# Substitutions in a minibinder against a PIN domain protein

The target was a PIN domain-containing protein from Sphingomonadaceae.

Target sequence: MKAVDTNILARFILADDEHQSAMASEILGAPVWVSLTVWLELGWVLSKRAALGRAMVADAIETLLQLGTIHTADRDGLSWAVTRYREGADWADMIHLVSARSVADGFVTFDRGIAIHAGQSPVPVETLI

Starting binder sequence: MTEEQKFLLRFFKNVLGVYSGIISKEEIKEAEDIYEDILINNDGFTVHERFEAMYEVLKIFLARN

Structure prediction before any mutation:
């Protein structure tokens, strides 16, 4: 199984280069590994570089998560993060919470926005004053 | 077609390509045509509804195989 970088996924989603998007689709026809750091970067690339709207980014990522060939850590955590992002959360913040779920008892931050947008977070969120 | 419709059609083609070992080339073309018709005839769909339609078309062709 091969790991893929963010640009493989971005070409697959954006389909803005016919040759590279066809190669990306062929690569994704076999099992691939996608790390949490790649998921984090992908949300940034789609929203900031490609200027896709929040709903479009959420649905594109959800489509990737439903592909039978994409393997990743904490698929359920990523699905939760997509739901929170769709509802206004910052993507990177939600990925940070997902990455903490299996290893930490809480997430500490100065940013009140993280707890507000997380809803039922996978880890308790403590906002410092 | 709008830029969003063109984007969704290209994206759907790539999604269908992931399943090219299961769905025949003829079925891929048929699925693309069906989805294009859905996009053209449903101007009032939200972004999410357009993606849901994509999943519904894909599910139909996966179920045949």
């Amino acid at each position: 199984m091969k790991a893929v970088d963010t640009n493989i996924l971005a070409r697959f989603i954006l389909a803005d280069d016919e040759h590279q998007s066809a190669m990306a689709s062929e690569i994704l026809g076999a099992p691939v590994w996608v790390s949490l750091t790649v998921w984090l970067e992908l949300g940034w690339v789609l929203s900031k570089r490609a200027a896709l709207g929040r709903a479009m980014v959420a649905d594109a990522i959800e489509t990737l998560l439903q592909l039978g060939t994409i393997h990743t850590a904490d698929r359920d955590g990523l699905s939760w993060a997509v739901t929170r992002y769709r509802e206004g959360a910052d993507w990177a913040d939600m990925i940070h919470l997902v990455s903490a779920r299996s290893v930490a008892d809480g997430f500490v931050t100065f940013d009140r926005g993280i707890a507000i947008h997380a809803g039922q977070s996978p880890v308790p969120v403590e906002t410092l004053i | 077609m709008t830029e969003e419709q063109k984007f969704l059609l290209r994206f759907f083609k790539n999604v269908l390509g992931v399943y090219s070992g299961i769905i025949s080339k003829e079925e891929i073309k048929e699925a693309e045509d069906i989805y294009e018709d859905i996009l053209i005839n449903n101007d009032g769909f939200t972004v999410h509804e357009r993606f849901e339609a994509m999943y519904e078309v894909l599910k139909i062709f996966l179920a045949r195989n």

All structures were computer models, and effects on binding were predicted from their interfaces rather than measured.

## Round 1: Tyr19Ser

Tyr19, in the binder's first helix, rested against the target's Leu67, a loop residue. With serine in its place, predicted affinity fell sharply. The variant could not be placed on the target with confidence. Serine was probably too short and polar to cover the leucine as the aromatic ring had.

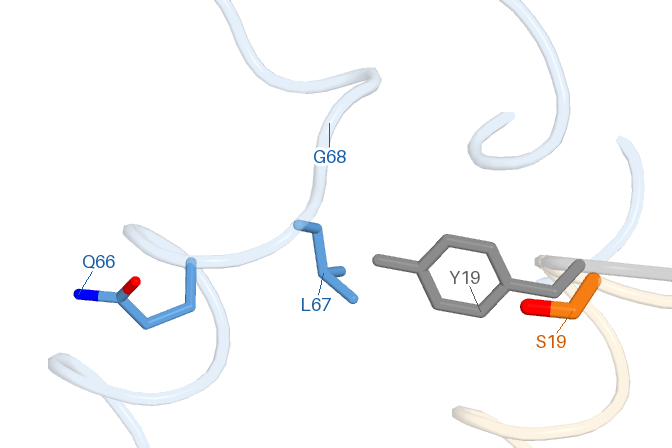
Tyr19Ser near target Gln66, Leu67 and Gly68, with the old side chain gray, the new one orange and target residues blue. Only one of the repeated predictions is pictured each time, with dashes for its possible hydrogen bonds; the text goes by what most predictions agree on, which may be fewer bonds.

## Round 2: Phe51Leu

Phe51, in the binder's third helix, lay against Met56, Asp59 and Ala60 of a target helix. The leucine variant was a much poorer predicted binder, and no reliable complex emerged. Leucine kept the hydrophobic character, so the site seemed also to need the breadth of a flat ring.

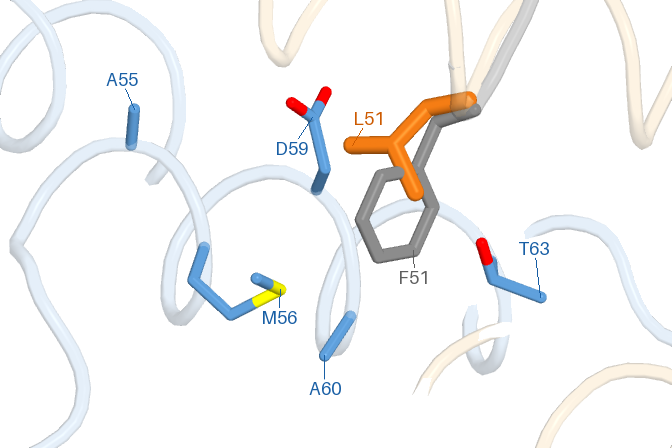
Phe51Leu, superimposed on the earlier design's pose, with target Ala55, Met56, Asp59, Ala60 and Thr63.

## Round 3: Val18Asn

Val18, in the binder's first helix, touched the target's Phe12, Leu28 and Leu67. Asparagine here was predicted to impair binding severely, leaving the binder's position uncertain. An amide among these nonpolar side chains would likely give up water without finding replacement hydrogen bonds.

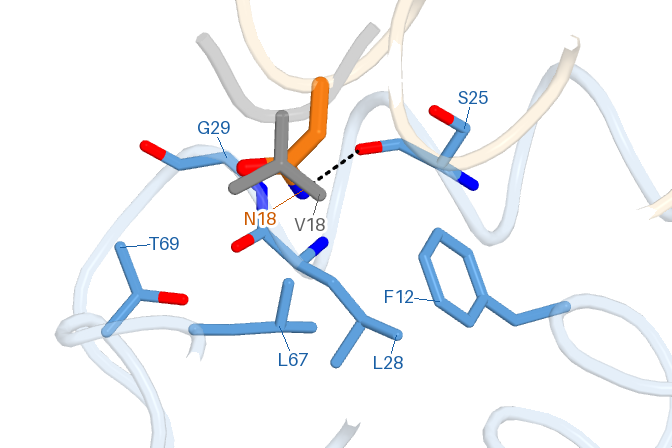
Val18Asn with target Phe12, Ser25, Leu28, Gly29, Leu67 and Thr69.

## Round 4: His48Tyr

His48, in the binder's third helix, packed against the target's Asp59 and hydrogen-bonded to it. Predicted affinity decreased with tyrosine. The new ring only grazed target Asp59 and Arg86, and the hydrogen bond was gone. Tyrosine's hydroxyl lies farther out than histidine's nitrogens, which may have left it badly placed for the carboxylate.

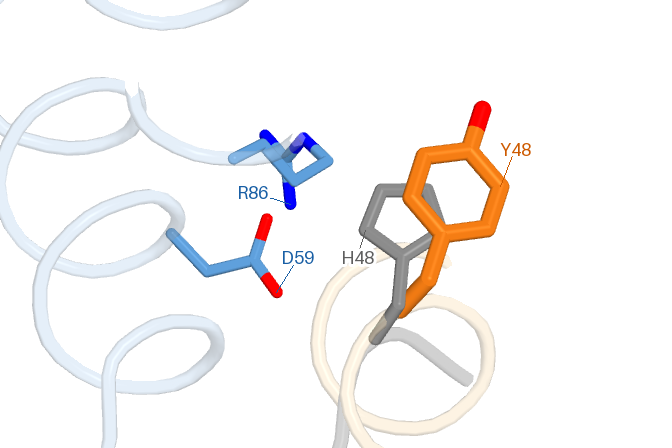
His48Tyr beside target Asp59 and Arg86.

## Round 5: His48Leu

Leucine was next substituted for the same binder histidine, the partner of target Asp59. Predicted affinity dropped steeply, and the modelling gave no dependable arrangement. Leucine's side chain cannot form hydrogen bonds, so both substitutions suggested that the aspartate needed a well-positioned polar partner.

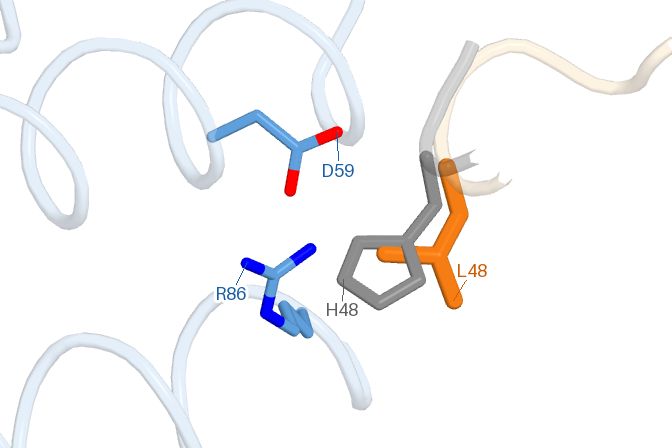
His48Leu with target Asp59 and Arg86.

## Round 6: Glu4Tyr

Glu4, near the start of the binder's first helix, leaned on the target's Met56. Tyrosine made this a far poorer predicted binder, with no trustworthy docking. Aromatic rings often pair well with methionine, and the original contact did not explain so large a loss.

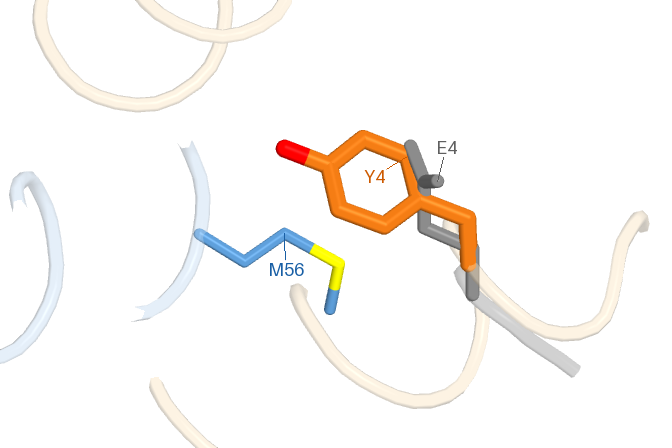
Glu4Tyr next to target Met56.

## Round 7: Asn14Asp

Asn14, in the binder's first helix, packed against target Phe12 and hydrogen-bonded to its backbone, while its own backbone bonded to target Ser25. The change to aspartate was predicted to impair binding.

Asp14 kept the packing and the Ser25 link and added a side-chain bond to that serine, but lost the bond to the Phe12 backbone. Asparagine can donate a hydrogen bond to a backbone carbonyl and charged aspartate cannot, which probably mattered more than the gain.

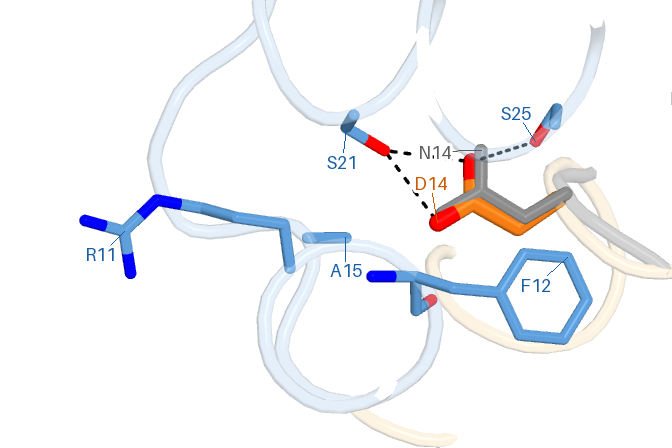
Asn14Asp among target Arg11, Phe12, Ala15, Ser21 and Ser25.

## Round 8: Arg10Thr

Arg10, in the binder's first helix, lay against the target's loop residue Ala15 and hydrogen-bonded to its backbone. With threonine, predicted affinity fell. Thr10 made only glancing contact with Ala15, apparently lacking the reach to bond to the loop.

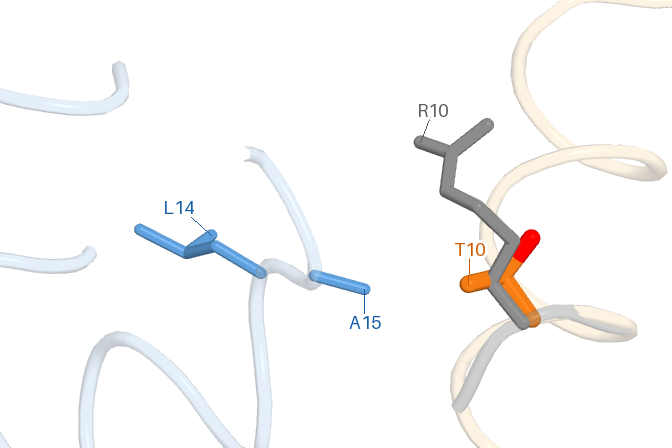
Arg10Thr near target Leu14 and Ala15.

## Round 9: Phe51Tyr

This substitution added a hydroxyl to the binder ring that covered target Met56, Asp59 and Ala60. The result was a poorer predicted binder.

Tyr51 retained only the Asp59 contact. Elsewhere, packing was lost between binder Glu4 and target Met56, binder Phe7 and target Ile13, and binder His48 and target Asp59. The hydroxyl may have fitted badly in a snug site and shifted the surrounding interface.

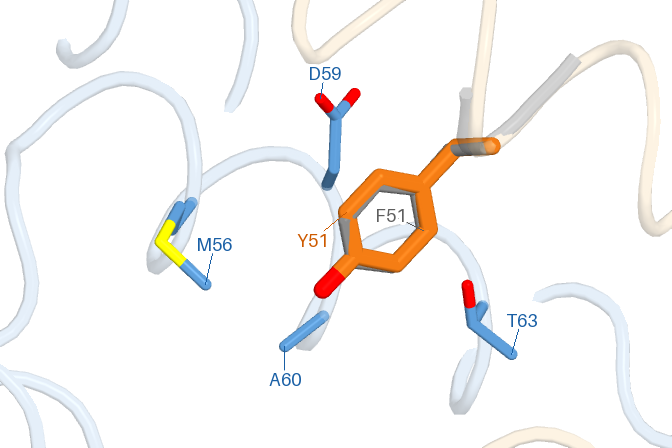
Phe51Tyr against target Met56, Asp59, Ala60 and Thr63.

## Round 10: Tyr19Gln

Glutamine replaced the binder tyrosine that rested on target Leu67. A large decrease in predicted affinity followed, and the binding orientation was left unresolved. Glutamine is longer than serine but fared similarly, suggesting that the leucine needed a broad nonpolar face and that length alone was insufficient.

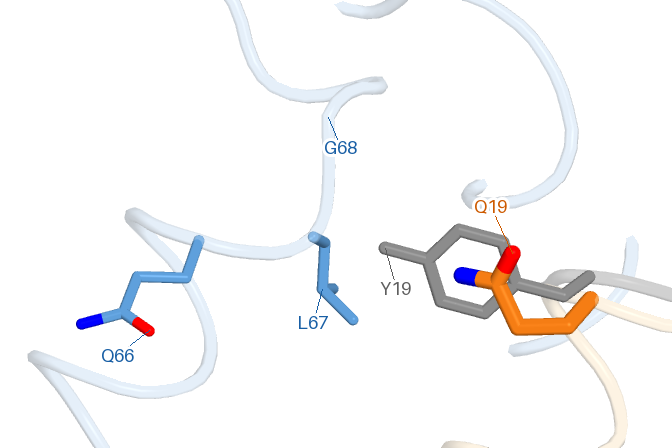
Tyr19Gln with target Gln66, Leu67 and Gly68.

## Round 11: Asn14Val

Valine took the place of binder Asn14, which had bonded to the target's Phe12 backbone and Ser25. Predicted affinity fell a long way, with no convincing model of the complex. Like aspartate, valine lacked a side-chain donor for the Phe12 backbone, and it also gave up polarity altogether.

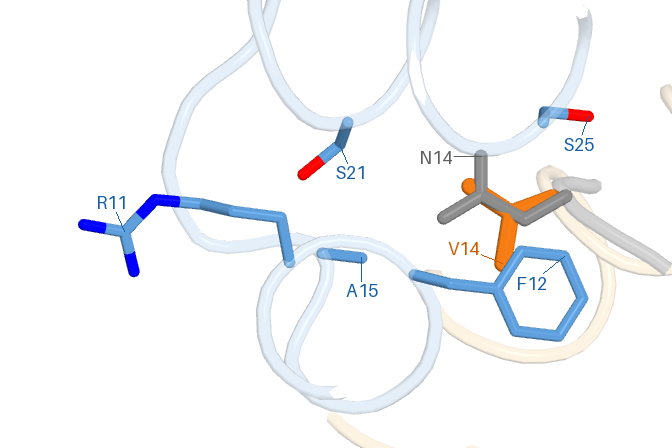
Asn14Val with target Arg11, Phe12, Ala15, Ser21 and Ser25.

## Round 12: Arg10Ile

Binder Arg10, which both touched and hydrogen-bonded to target Ala15, became isoleucine. This variant was a poorer predicted binder than the running best.

Ile10 still packed against Ala15 but made no hydrogen bond, and the backbone of binder Asn14 lost its bond to target Ser25. Taken with threonine, this implied that arginine's bond to the loop contributed something that packing could not replace.

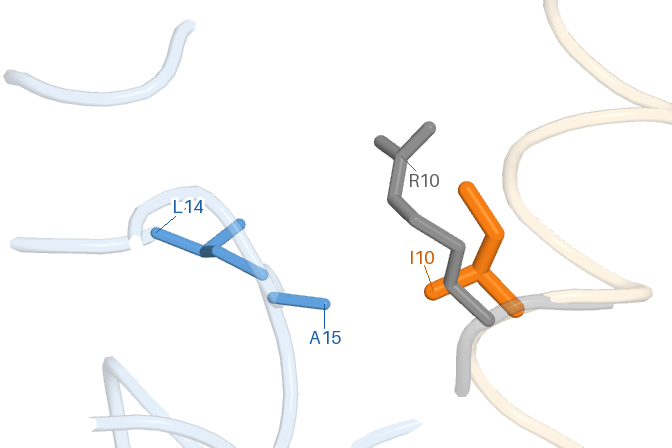
Arg10Ile beside target Leu14 and Ala15.

## Round 13: Phe51Ala

Alanine removed the binder ring that spanned target Met56, Asp59 and Ala60. It was predicted to impair binding greatly, and no credible bound structure was found. A methyl group presumably left this surface uncovered. Of the replacements here, only tyrosine kept a ring, and it did the least harm.

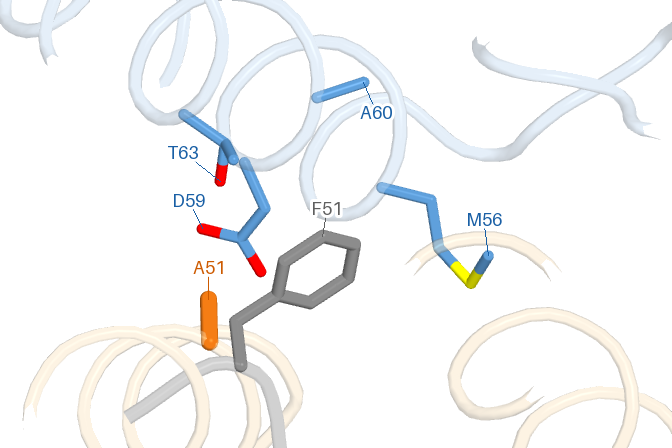
Phe51Ala with target Met56, Asp59, Ala60 and Thr63.

## Round 14: Tyr55His

Tyr55, in the binder's third helix, packed against target Thr63 and Gln66 and hydrogen-bonded to both the side chain and backbone of Thr63. With histidine, predicted affinity rose sharply, and this variant became the running best.

His55 still packed against Thr63, and it hydrogen-bonded to the side chains of Thr63 and Gln66. Binder Phe11 gained contact with target Ala60, and binder Tyr19 bonded to the backbone of target Gly68. The smaller ring may have suited these polar neighbors while letting the helices settle more favorably.

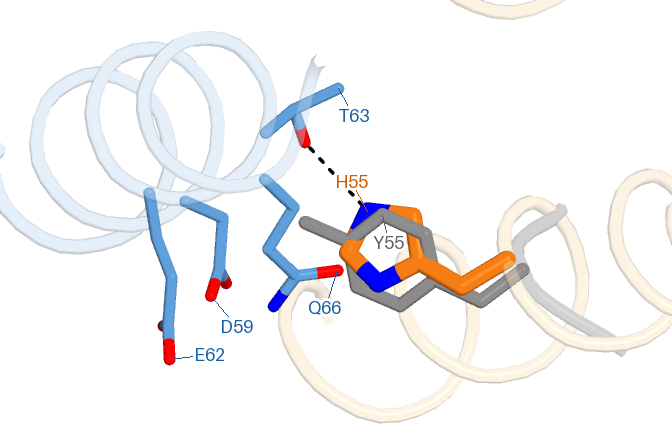
Tyr55His near target Asp59, Glu62, Thr63 and Gln66.

## Round 15: Val15Met

Val15, in the binder's first helix, packed against target Phe12. Methionine, introduced alongside His55, gave a much poorer predicted binder than the running best. Met15 merely brushed target Phe12, Thr63 and Leu67. Its long, flexible chain perhaps seated less well than a compact, branched one.

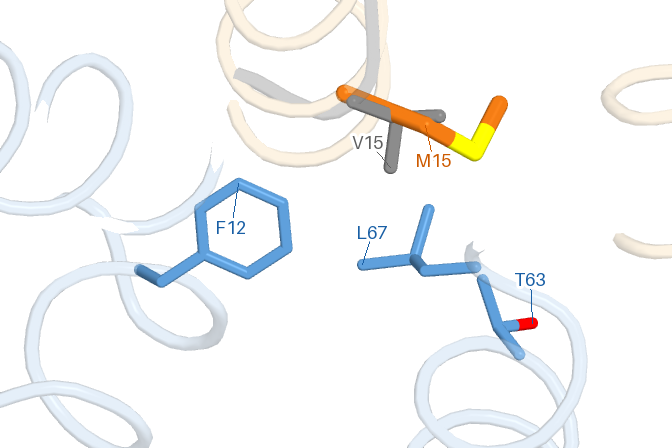
Val15Met among target Phe12, Thr63 and Leu67.

## Round 16: Phe7His

Phe7, in the binder's first helix, touched target Ile13, Leu14 and Met56. Histidine increased predicted affinity and was carried forward with His55 in the new running best.

His7 hydrogen-bonded to the backbones of target Ile13 and Leu14 and packed against Leu14, Leu52 and Met56. Binder Leu8 also gained contact with target Met56. However, binder Arg10 stopped packing on target Ala15, and the recently gained contacts with target Ala60 and Gly68 disappeared. Histidine probably prevailed by keeping a flat ring while satisfying backbone groups that phenylalanine could not.

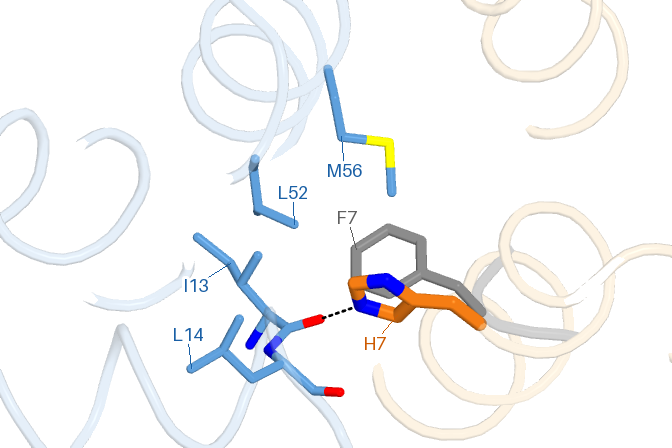
Phe7His with target Ile13, Leu14, Leu52 and Met56.

## Round 17: Val15Leu

In the design carrying both new histidines, leucine replaced the binder valine that touched target Phe12. Predicted affinity was essentially unchanged, so the running best kept valine. Leu15 packed against target Phe12 and Thr63. A branched side chain seemed acceptable here, but the added contact brought no evident benefit.

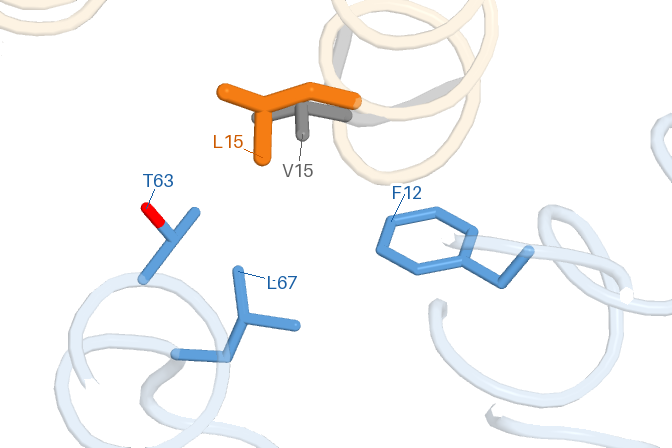
Val15Leu with target Phe12, Thr63 and Leu67.

## The final design: Phe7His/Tyr55His

The best design overall carried Phe7His/Tyr55His. It was a far better predicted binder than the starting sequence, and its interface was modelled with confidence. In this model, binder His55 retained its contacts with target Thr63 but not Gln66, and binder Asn14 also hydrogen-bonded to target Ser21.

Final binder sequence: MTEEQKHLLRFFKNVLGVYSGIISKEEIKEAEDIYEDILINNDGFTVHERFEAMHEVLKIFLARN

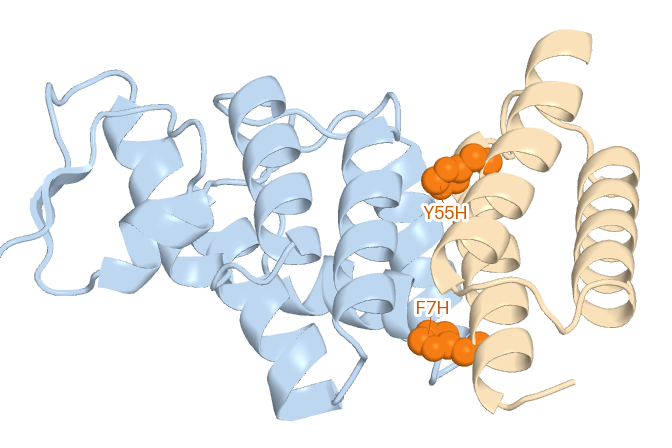
The whole final complex, with the target pale blue, the binder pale orange and the substituted side chains His7 and His55 as orange spheres.

## What this target wants from a binder

The predictions favored nonpolar packing from the binder's first and third helices. Binder position 51 did best with phenylalanine over target Met56, Asp59 and Ala60. Position 18 preferred valine to asparagine against target Phe12 and Leu28, and position 19 preferred tyrosine to serine or glutamine over target Leu67. Position 15 accepted valine or leucine beside target Phe12. Binder Phe11 and Val47 also packed at the interface but were never varied.

Around that packing, the predictions favored well-placed hydrogen bonds. Binder His7, Arg10 and Asn14 engaged the target backbone from Phe12 to Ala15, while binder His48 and His55 paired with target Asp59 and Thr63. At positions 7 and 55, histidine was predicted to serve better than a larger aromatic ring.

The predictions argued against shrinking or hydroxylating binder Phe51, putting small or amide side chains against the target's leucines, and removing the donors at binder positions 10, 14 and 48. Methionine at 15 and tyrosine at 4 were also disfavored, so extra hydrophobic bulk alone was no dependable route to higher predicted affinity.